# Designing a minibinder against the bacterial ferric uptake regulation protein

The chemical problem at this site on the bacterial ferric uptake regulation protein is how to cover a very polar surface. Long, flexible arginines surround a short loop and the start of a helix, and any polar group that a binder takes out of water needs a new partner.

Target sequence: MNDSTIQNFKEILRKEGLRYTKQRQAVWDEIQNSQEHRDAEDIYMSIRNNGVNVSRATVYRTIDVLVKNRMVRKMDVGDGRNRYEPRLDDAHHDHMICIETGKIIEFYNEELEDLQEKIAEENGYMLVRHIHQLFVKPLKK

The starting design is an 83-residue minibinder that meets the site with two helices and the loop between them.

Starting sequence: SEEEKEKLKKAFVKFDEELAILVGQYGGSYDLLYEFEDMYQKLDESDLSFEEKMKQLKKNADYILKKLKEAIERKKKEEEANQ

Modelled complex:
């Protein structure tokens, strides 16, 4: 984890009234390093199995903070056990690509995010992930 | 000391495990576990001796257990009224 990512995590914890600890860092590290969609109990057990003495309160509260601050995605698969994954890839999913210049513009729109989740749910599915690439050209002057 | 801080943390984690089992069995909110963690953090940062911290940690766990049992009883009564 690079210094800018660690500083962002520390700022988010501070904003939420939580102290930065090695135990909370371990929660964030475990989620980032896993390619699996694990529930909170699996994350807890994995951290403890790696020798880090962490409480469930620390794990669950840290996950809640990460979800609230859009660093982690919470997925309801319908079995009463939420799954969690890092949203780092989402920060790079949505791009506009100018077809005339090759310019790449990153964008994020919460209404668009909510809409596609709603569409999947209305059709009986949970949205797992998405990639938006919009191919655009400059507006006429 | 660092050894004493680690022993206090191990005791906290053990109490947390025992309390969390009750929360899971009754489908309750984790708010009481978060309160217990807050109490532990303040205790760990305090100027109390290690022996006093261990004694207070047990008292904190007993207090949270009592609140948890009361919340479980309230939920049980609510479910019976809804049947």
């Amino acid at each position: 984890m690079n210094d800018s990512t660690i500083q962002n995590f520390k700022e988010i914890l501070r904003k939420e009234g939580l102290r930065y600890t090695k135990q909370r860092q371990a929660v964030w590290d475990e989620i980032q390093n896993s390619q699996e969609h694990r529930d909170a109990e699996d994350i807890y057990m994995s951290i403890r199995n790696n020798g880090v003495n962490v409480s469930r309160a620390t794990v669950y509260r840290t996950i809640d903070v990460l979800v609230k601050n859009r660093m982690v995605r919470k997925m309801d698969v319908g079995d009463g056990r939420n799954r969690y994954e890092p949203r780092l890839d989402d920060a790079h999913h949505d791009h506009m690509i100018c077809i005339e210049t090759g310019k790449i513009i990153e964008f994020y729109n919460e209404e668009l995010e909510d809409l596609q989740e709603k569409i999947a749910e209305e059709n009986g599915y949970m949205l797992v992930r998405h990639i938006h690439q919009l191919f655009v050209k400059p507006l006429k002057k | 000391s660092e050894e004493e801080k680690e022993k206090l943390k191990k005791a906290f984690v053990k109490f947390d495990e025992e309390l969390a089992i009750l929360v899971g069995q009754y489908g309750g909110s984790y708010d009481l576990l978060y309160e217990f963690e807050d109490m532990y953090q303040k205790l760990d940062e305090s100027d109390l001796s290690f022996e006093e911290k261990m004694k207070q940690l047990k008292k904190n766990a007993d207090y949270i257990l009592k609140k948890l049992k009361e919340a479980i009883e309230r939920k049980k009564k609510e479910e019976e009224a809804n049947q």

Every structure and outcome here comes from a computer prediction, and none has been measured at the bench. Each mutant is built on the current lead, meaning the best design so far, and compared with it. Swaps are always in the binder, and they carry forward only when the mutant takes the lead.

## Helix 2 and the connecting loop

The p.Glu37Arg mutant underperforms the starting design in silico. Binder Glu37, on helix 2, forms salt bridges with target Arg24 and Arg61, rests against Ala57 and Thr58, and hydrogen-bonds to that threonine. With arginine there, the prediction cannot place the binder reliably, probably because a positive charge now faces the target's arginines.

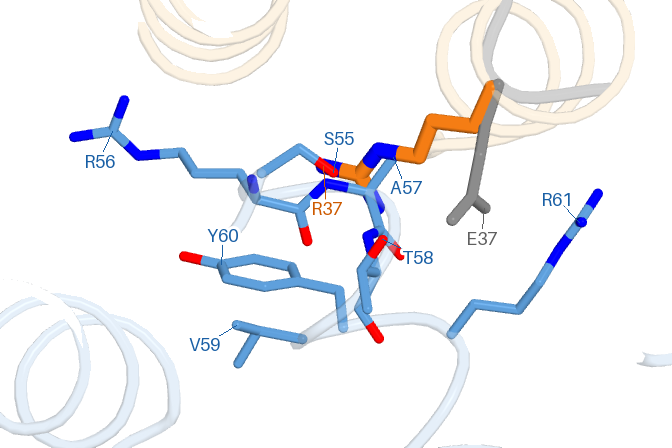
The p.Glu37Arg swap is overlaid on the earlier pose, with the old side chain gray, the new one orange, and target residues, including Ala57, Thr58 and Arg61, blue. Each close-up shows one of several predicted models, with close polar atoms joined by dashes; the description keeps to bonds found in a majority of the models.

With p.Tyr30Ser, the design comes out behind in the prediction. Tyr30 sits in the binder's loop and lies against target Tyr60, whereas the serine mutant has no dependable docked arrangement. Serine is likely too small to replace the surface of an aromatic ring.

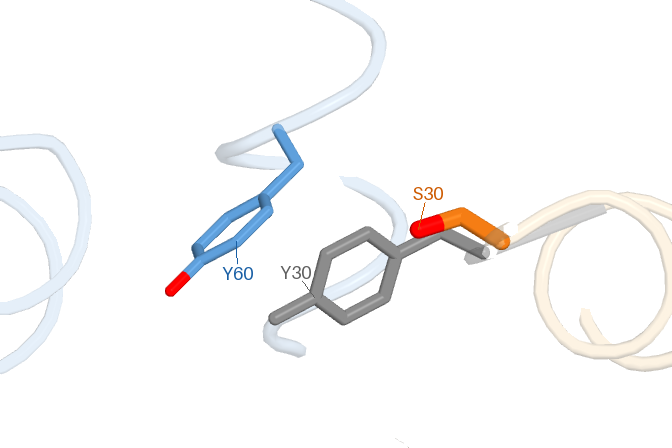
Here p.Tyr30Ser is superimposed on the earlier pose beside target Tyr60.

The swap p.Glu37Trp underperforms in silico, and the binder's placement becomes uncertain. Tryptophan offers plenty of surface but no negative charge for target Arg24 and Arg61, which suggests that bulk cannot stand in for the carboxylate.

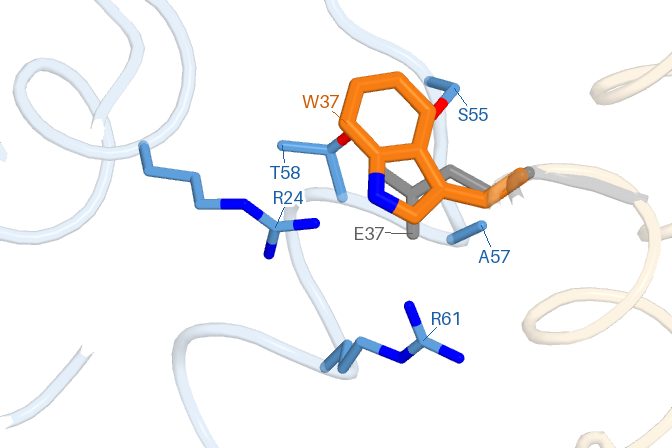
An overlay on the earlier pose shows p.Glu37Trp near target Arg24, Thr58 and Arg61.

## The rim, near target Gln23 and Arg19

The p.Lys9Arg mutant comes out far ahead in the prediction and becomes the current lead. On binder helix 1, Lys9 leans against target Gln23. Arginine keeps that contact and adds a hydrogen bond to the backbone of target Asn53. The charge is unchanged, so the gain plausibly comes from the reach and hydrogen-bonding geometry of the guanidinium group.

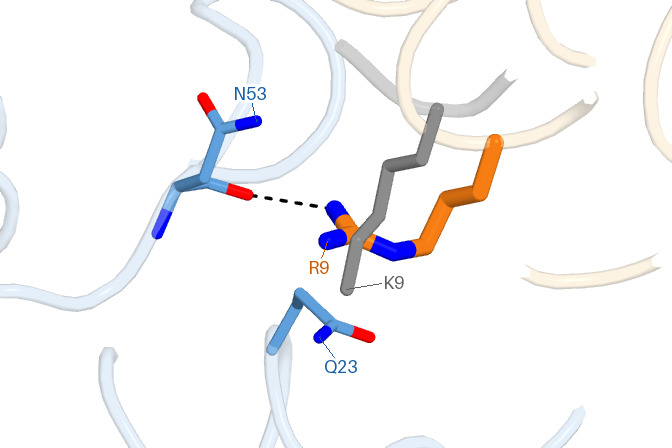
The p.Lys9Arg swap is shown with target Gln23 and Asn53.

On helix 2, p.Tyr40Phe underperforms the current lead in silico. Binder Tyr40 only grazes target Arg19, and phenylalanine makes no consistent contact with the target. The hydroxyl seems to matter, but so faint a contact does not explain why.

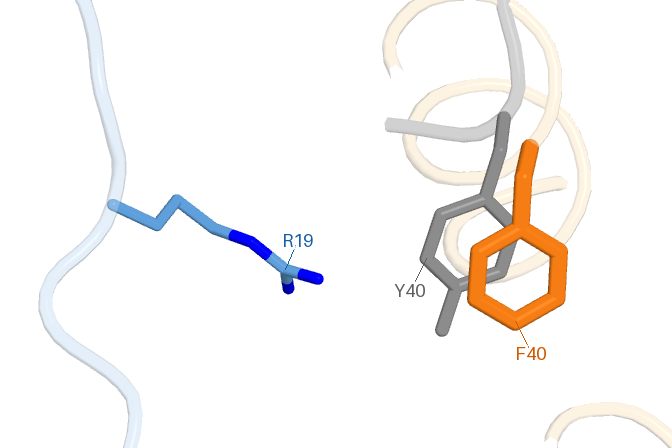
The p.Tyr40Phe swap appears beside target Arg19.

## The centre, around target Ser55 and the helix that follows

The p.Glu37Lys mutant falls far behind in the prediction, with no trustworthy model of the complex. It removes the acid that pairs with target Arg24 and Arg61 and hydrogen-bonds to Thr58. Arginine, tryptophan and lysine all lose to glutamate here, and the missing carboxylate is the simplest shared explanation.

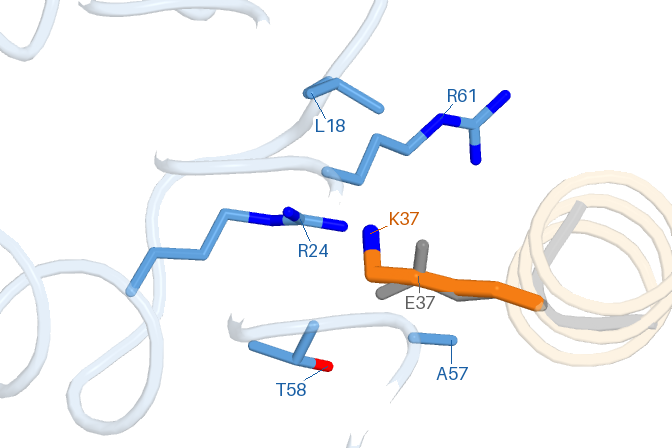
Laid onto the earlier pose, p.Glu37Lys is shown with target Arg24, Ala57, Thr58 and Arg61.

In silico, p.Val13Ala underperforms by a wide margin. Val13, on binder helix 1, nestles against Val54 and Ser55 of the target loop, while alanine merely brushes target Asn53 and Ser55. Valine's branched side chain probably fills space that a lone methyl group leaves open.

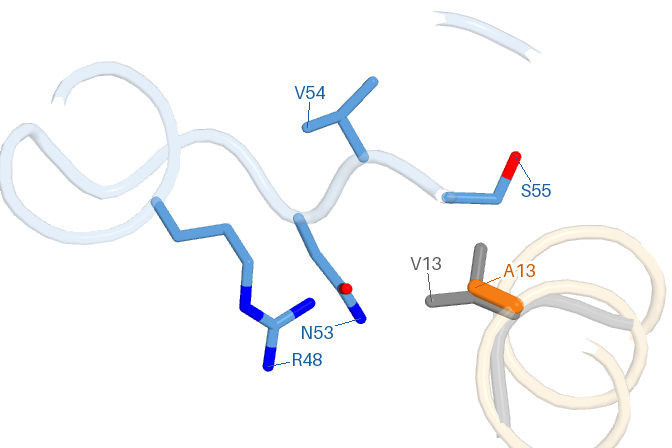
The p.Val13Ala swap is drawn with target Asn53, Val54 and Ser55.

A turn further along, p.Glu17Ile comes out far behind in the prediction, and the docking becomes unreliable. In the current lead, binder Glu17 only skims target Arg48 and Arg56, which hardly accounts for so large a loss. In the starting model, however, it forms a salt bridge with target Arg48 and a hydrogen bond to Tyr44, so a hydrocarbon side chain may be ill suited to these polar surroundings.

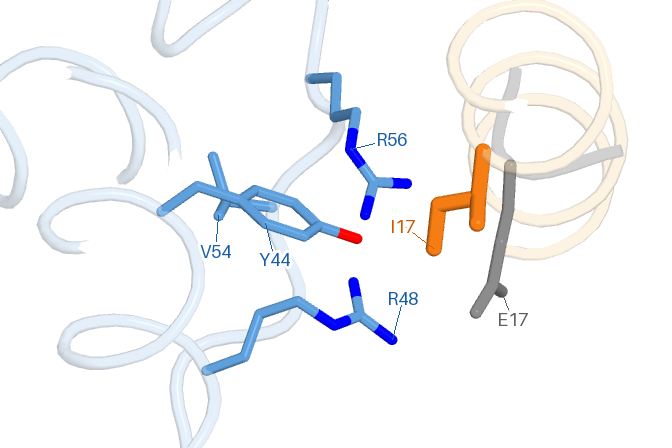
The earlier pose carries an overlay of p.Glu17Ile near target Tyr44, Arg48 and Arg56.

The p.Asp16Arg mutant heavily underperforms in silico. Binder Asp16 sits against target Ser55 and hydrogen-bonds to the backbone of Arg56 and Ala57, at the start of a target helix. A helix's first turn has free NH groups that suit a short carboxylate. Arginine cannot accept their hydrogen bonds, which may be why the mutant has no clear placement.

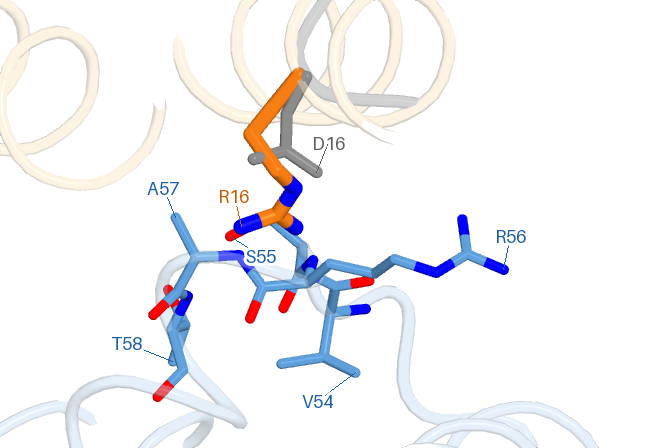
The p.Asp16Arg swap is superimposed on the earlier pose by target Ser55, Arg56 and Ala57.

## The target Arg19 patch and the face of helix 1

With p.Gln41Glu, the design outperforms the current lead in silico and replaces it, now carrying Arg9 and Glu41. Binder Gln41 lies along target Arg19. Glutamate preserves that packing and adds salt bridges to target Arg19 and Arg24. The two side chains are nearly the same shape, so charge is the likely source of the gain.

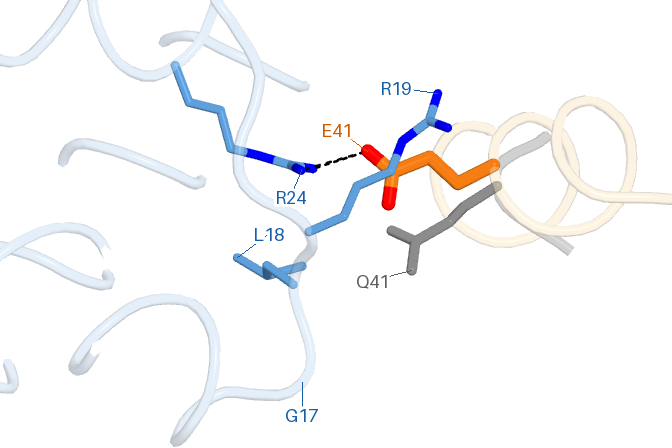
The p.Gln41Glu swap is shown with target Arg19 and Arg24.

Combining p.Glu41Gln with p.Asp44Glu puts the design far behind in the prediction. Binder Gln41 gives up the salt bridges and only grazes target Gly17 and Arg19. At binder position 44, glutamate retains aspartate's salt bridge to Arg19 but loses its packing against that residue. Undoing the previous gain probably explains part of the drop, and p.Asp44Glu is not tested alone.

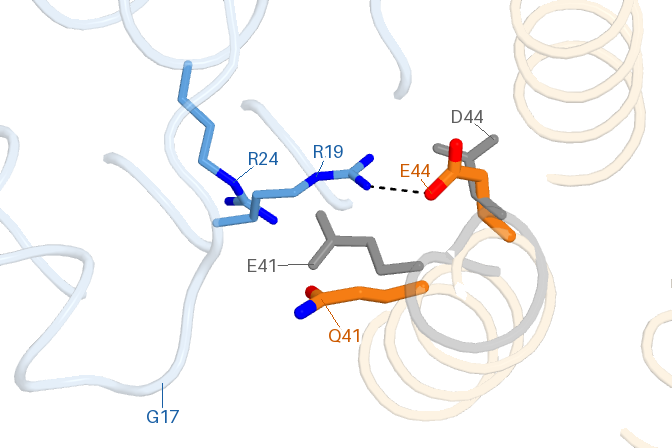
Both p.Glu41Gln and p.Asp44Glu appear with target Gly17, Arg19 and Arg24.

The pair p.Arg9Lys and p.Asp16Leu greatly underperforms in silico, leaving the binder's position unresolved. Lysine lacked the hydrogen bond to target Asn53 in the starting design, and leucine's side chain cannot hydrogen-bond to the backbone of target Arg56 and Ala57. Both swaps may contribute, in unknown shares.

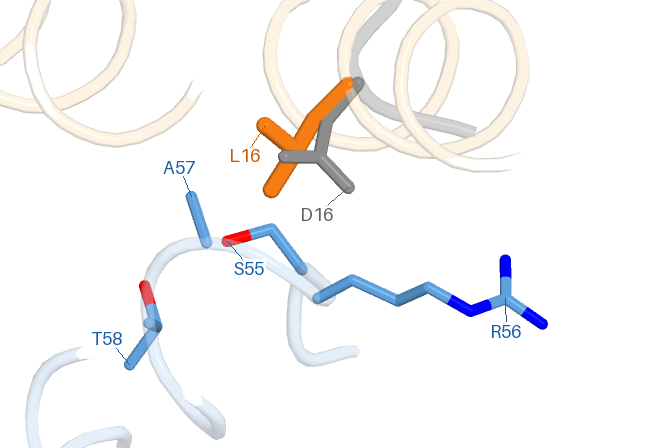
The p.Asp16Leu swap is overlaid on the earlier pose beside target Ser55, Arg56 and Ala57.

Together, p.Lys10Glu and p.Glu45Lys come out far behind in the prediction. Binder position 10 has only a glancing contact with target Asn53, before and after. Binder Glu45 forms a salt bridge with target Arg19, which Lys45 scarcely reaches, and binder Asp44 also stops packing against that arginine. The contacts point toward position 45, although the pair does not isolate it.

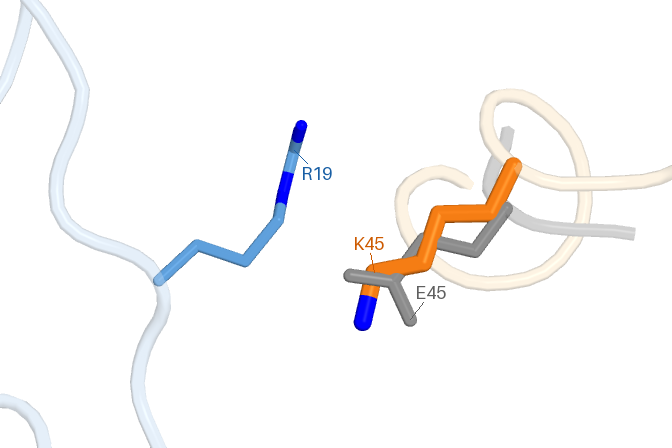
The p.Glu45Lys swap is drawn next to target Arg19.

The mutant with p.Arg9Gln and p.Phe12Tyr comes out ahead in the prediction, so both swaps join the current lead. Binder Gln9 loses the packing against target Gln23 but keeps the hydrogen bond to the Asn53 backbone. Binder Tyr12 rests on target Ser55, as phenylalanine does, and also hydrogen-bonds to it. Elsewhere, binder Glu37 gains packing against target Thr58. The added hydroxyl is an attractive explanation, but neither swap can be credited separately.

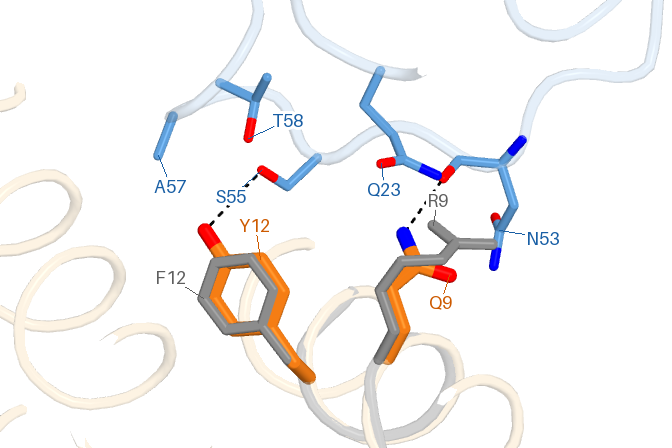
The p.Phe12Tyr and p.Arg9Gln swaps are shown with target Gln23, Asn53, Ser55 and Thr58.

## Helix 2, from target Arg61 to Arg19

Pairing p.Tyr34Leu with p.Asp38Trp gives a mutant that underperforms badly in silico. Binder Leu34 keeps tyrosine's packing against target Ala57 and Arg61, along with the backbone hydrogen bond to Arg61, but loses the contact with target Tyr60 and the hydrogen bond to Asp64. Binder Trp38 trades a salt bridge with Arg61 for packing against target Gly17 and Leu18.

The effects spread along the binder. Its Glu41 gains a hydrogen bond to the backbone of target Arg19 and its Glu45 settles against that residue, but its Lys5 brings a like charge close to Arg19 and its Asp16 loses the hydrogen bond to target Ala57. The new contacts apparently fail to repay the losses, and the blame cannot be divided between the swaps.

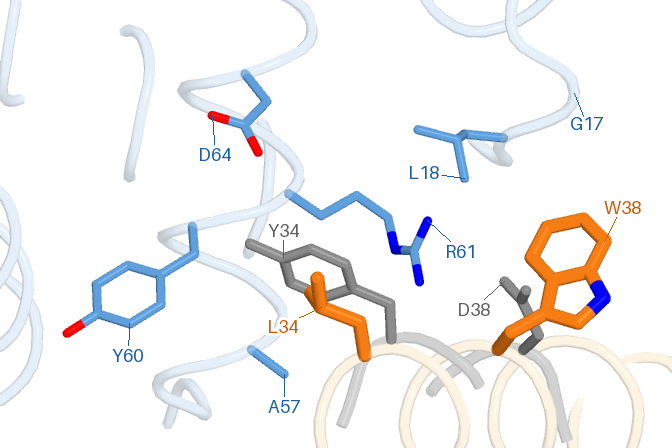
The p.Tyr34Leu and p.Asp38Trp swaps appear with target Gly17, Leu18, Tyr60, Arg61 and Asp64.

The p.Glu41Asp mutant runs about level in the prediction, and the current lead keeps Glu41. Aspartate still lies against target Arg19 and forms salt bridges with Arg19 and Arg24, while binder Glu45 exchanges its salt bridge to Arg19 for packing. Position 41 seems to tolerate a shorter side chain if the charge stays.

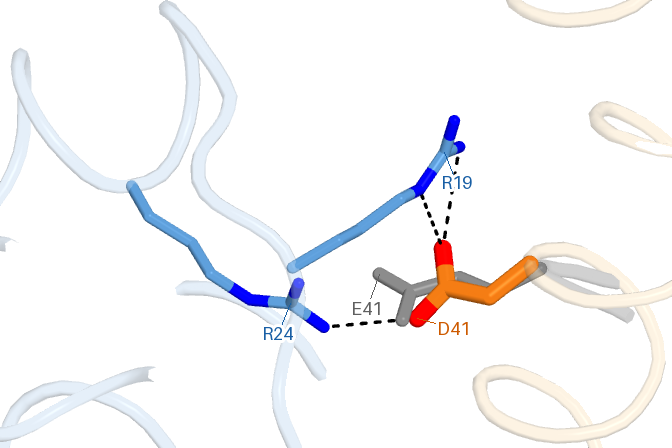
The p.Glu41Asp swap is drawn with target Arg19 and Arg24.

At the same position, p.Glu41Trp comes out behind in the prediction. Tryptophan lies against target Arg19 and Thr21 but forms no salt bridges. Binder Asp44 also loses its packing and salt bridge with Arg19, although binder Glu45 gains packing there. As with glutamine, a neutral side chain appears to serve this patch less well than an acid.

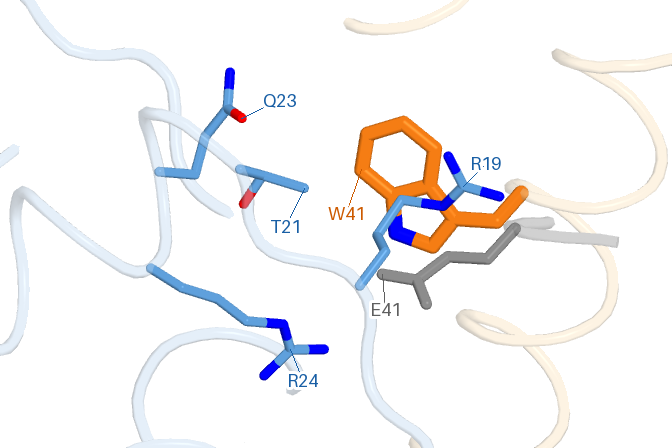
The p.Glu41Trp swap is shown with target Arg19, Thr21, Gln23 and Arg24.

## The whole interface

The best design of the series carries p.Lys9Gln, p.Phe12Tyr and p.Gln41Glu. It far outperforms the start in silico, and its interface is predicted with confidence.

Final sequence: SEEEKEKLQKAYVKFDEELAILVGQYGGSYDLLYEFEDMYEKLDESDLSFEEKMKQLKKNADYILKKLKEAIERKKKEEEANQ

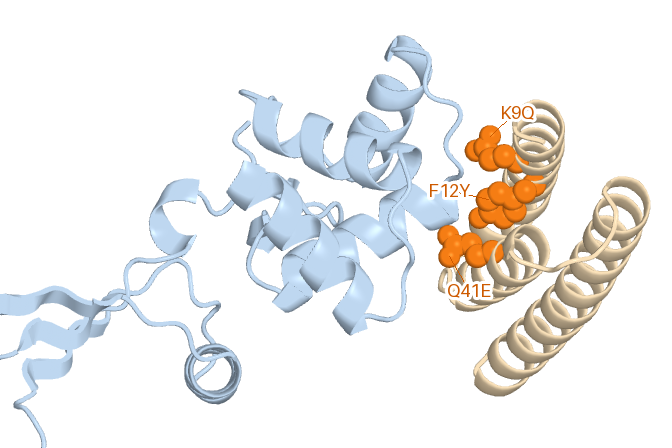
The final complex has the target in pale blue, the binder in pale orange, and the side chains that differ from the start as orange spheres.

The predictions favor an acidic face on binder helix 2. Glu37 pairs with target Arg24 and Arg61, and either glutamate or aspartate at position 41 pairs with target Arg19 and Arg24. Binder Asp38, Asp44 and Glu45 add further salt bridges, although they are changed only in combination with other swaps.

On helix 1, the predictions favor a close fit to the target loop and its backbone: arginine or glutamine at position 9 to hydrogen-bond to target Asn53, Val13 for packing, and Asp16 at the start of the target helix. Binder Tyr12, tested alongside Gln9, adds a hydrogen bond to target Ser55. The models also favor keeping binder Tyr30 and probably Tyr34 against target Tyr60, as well as binder Glu17 and Tyr40, whose roles are less clear.

The changes to avoid, on this computed evidence, are positive charges in place of the interface acids, hydrophobic bulk in place of salt bridges, and smaller side chains at the packing positions 13 and 30.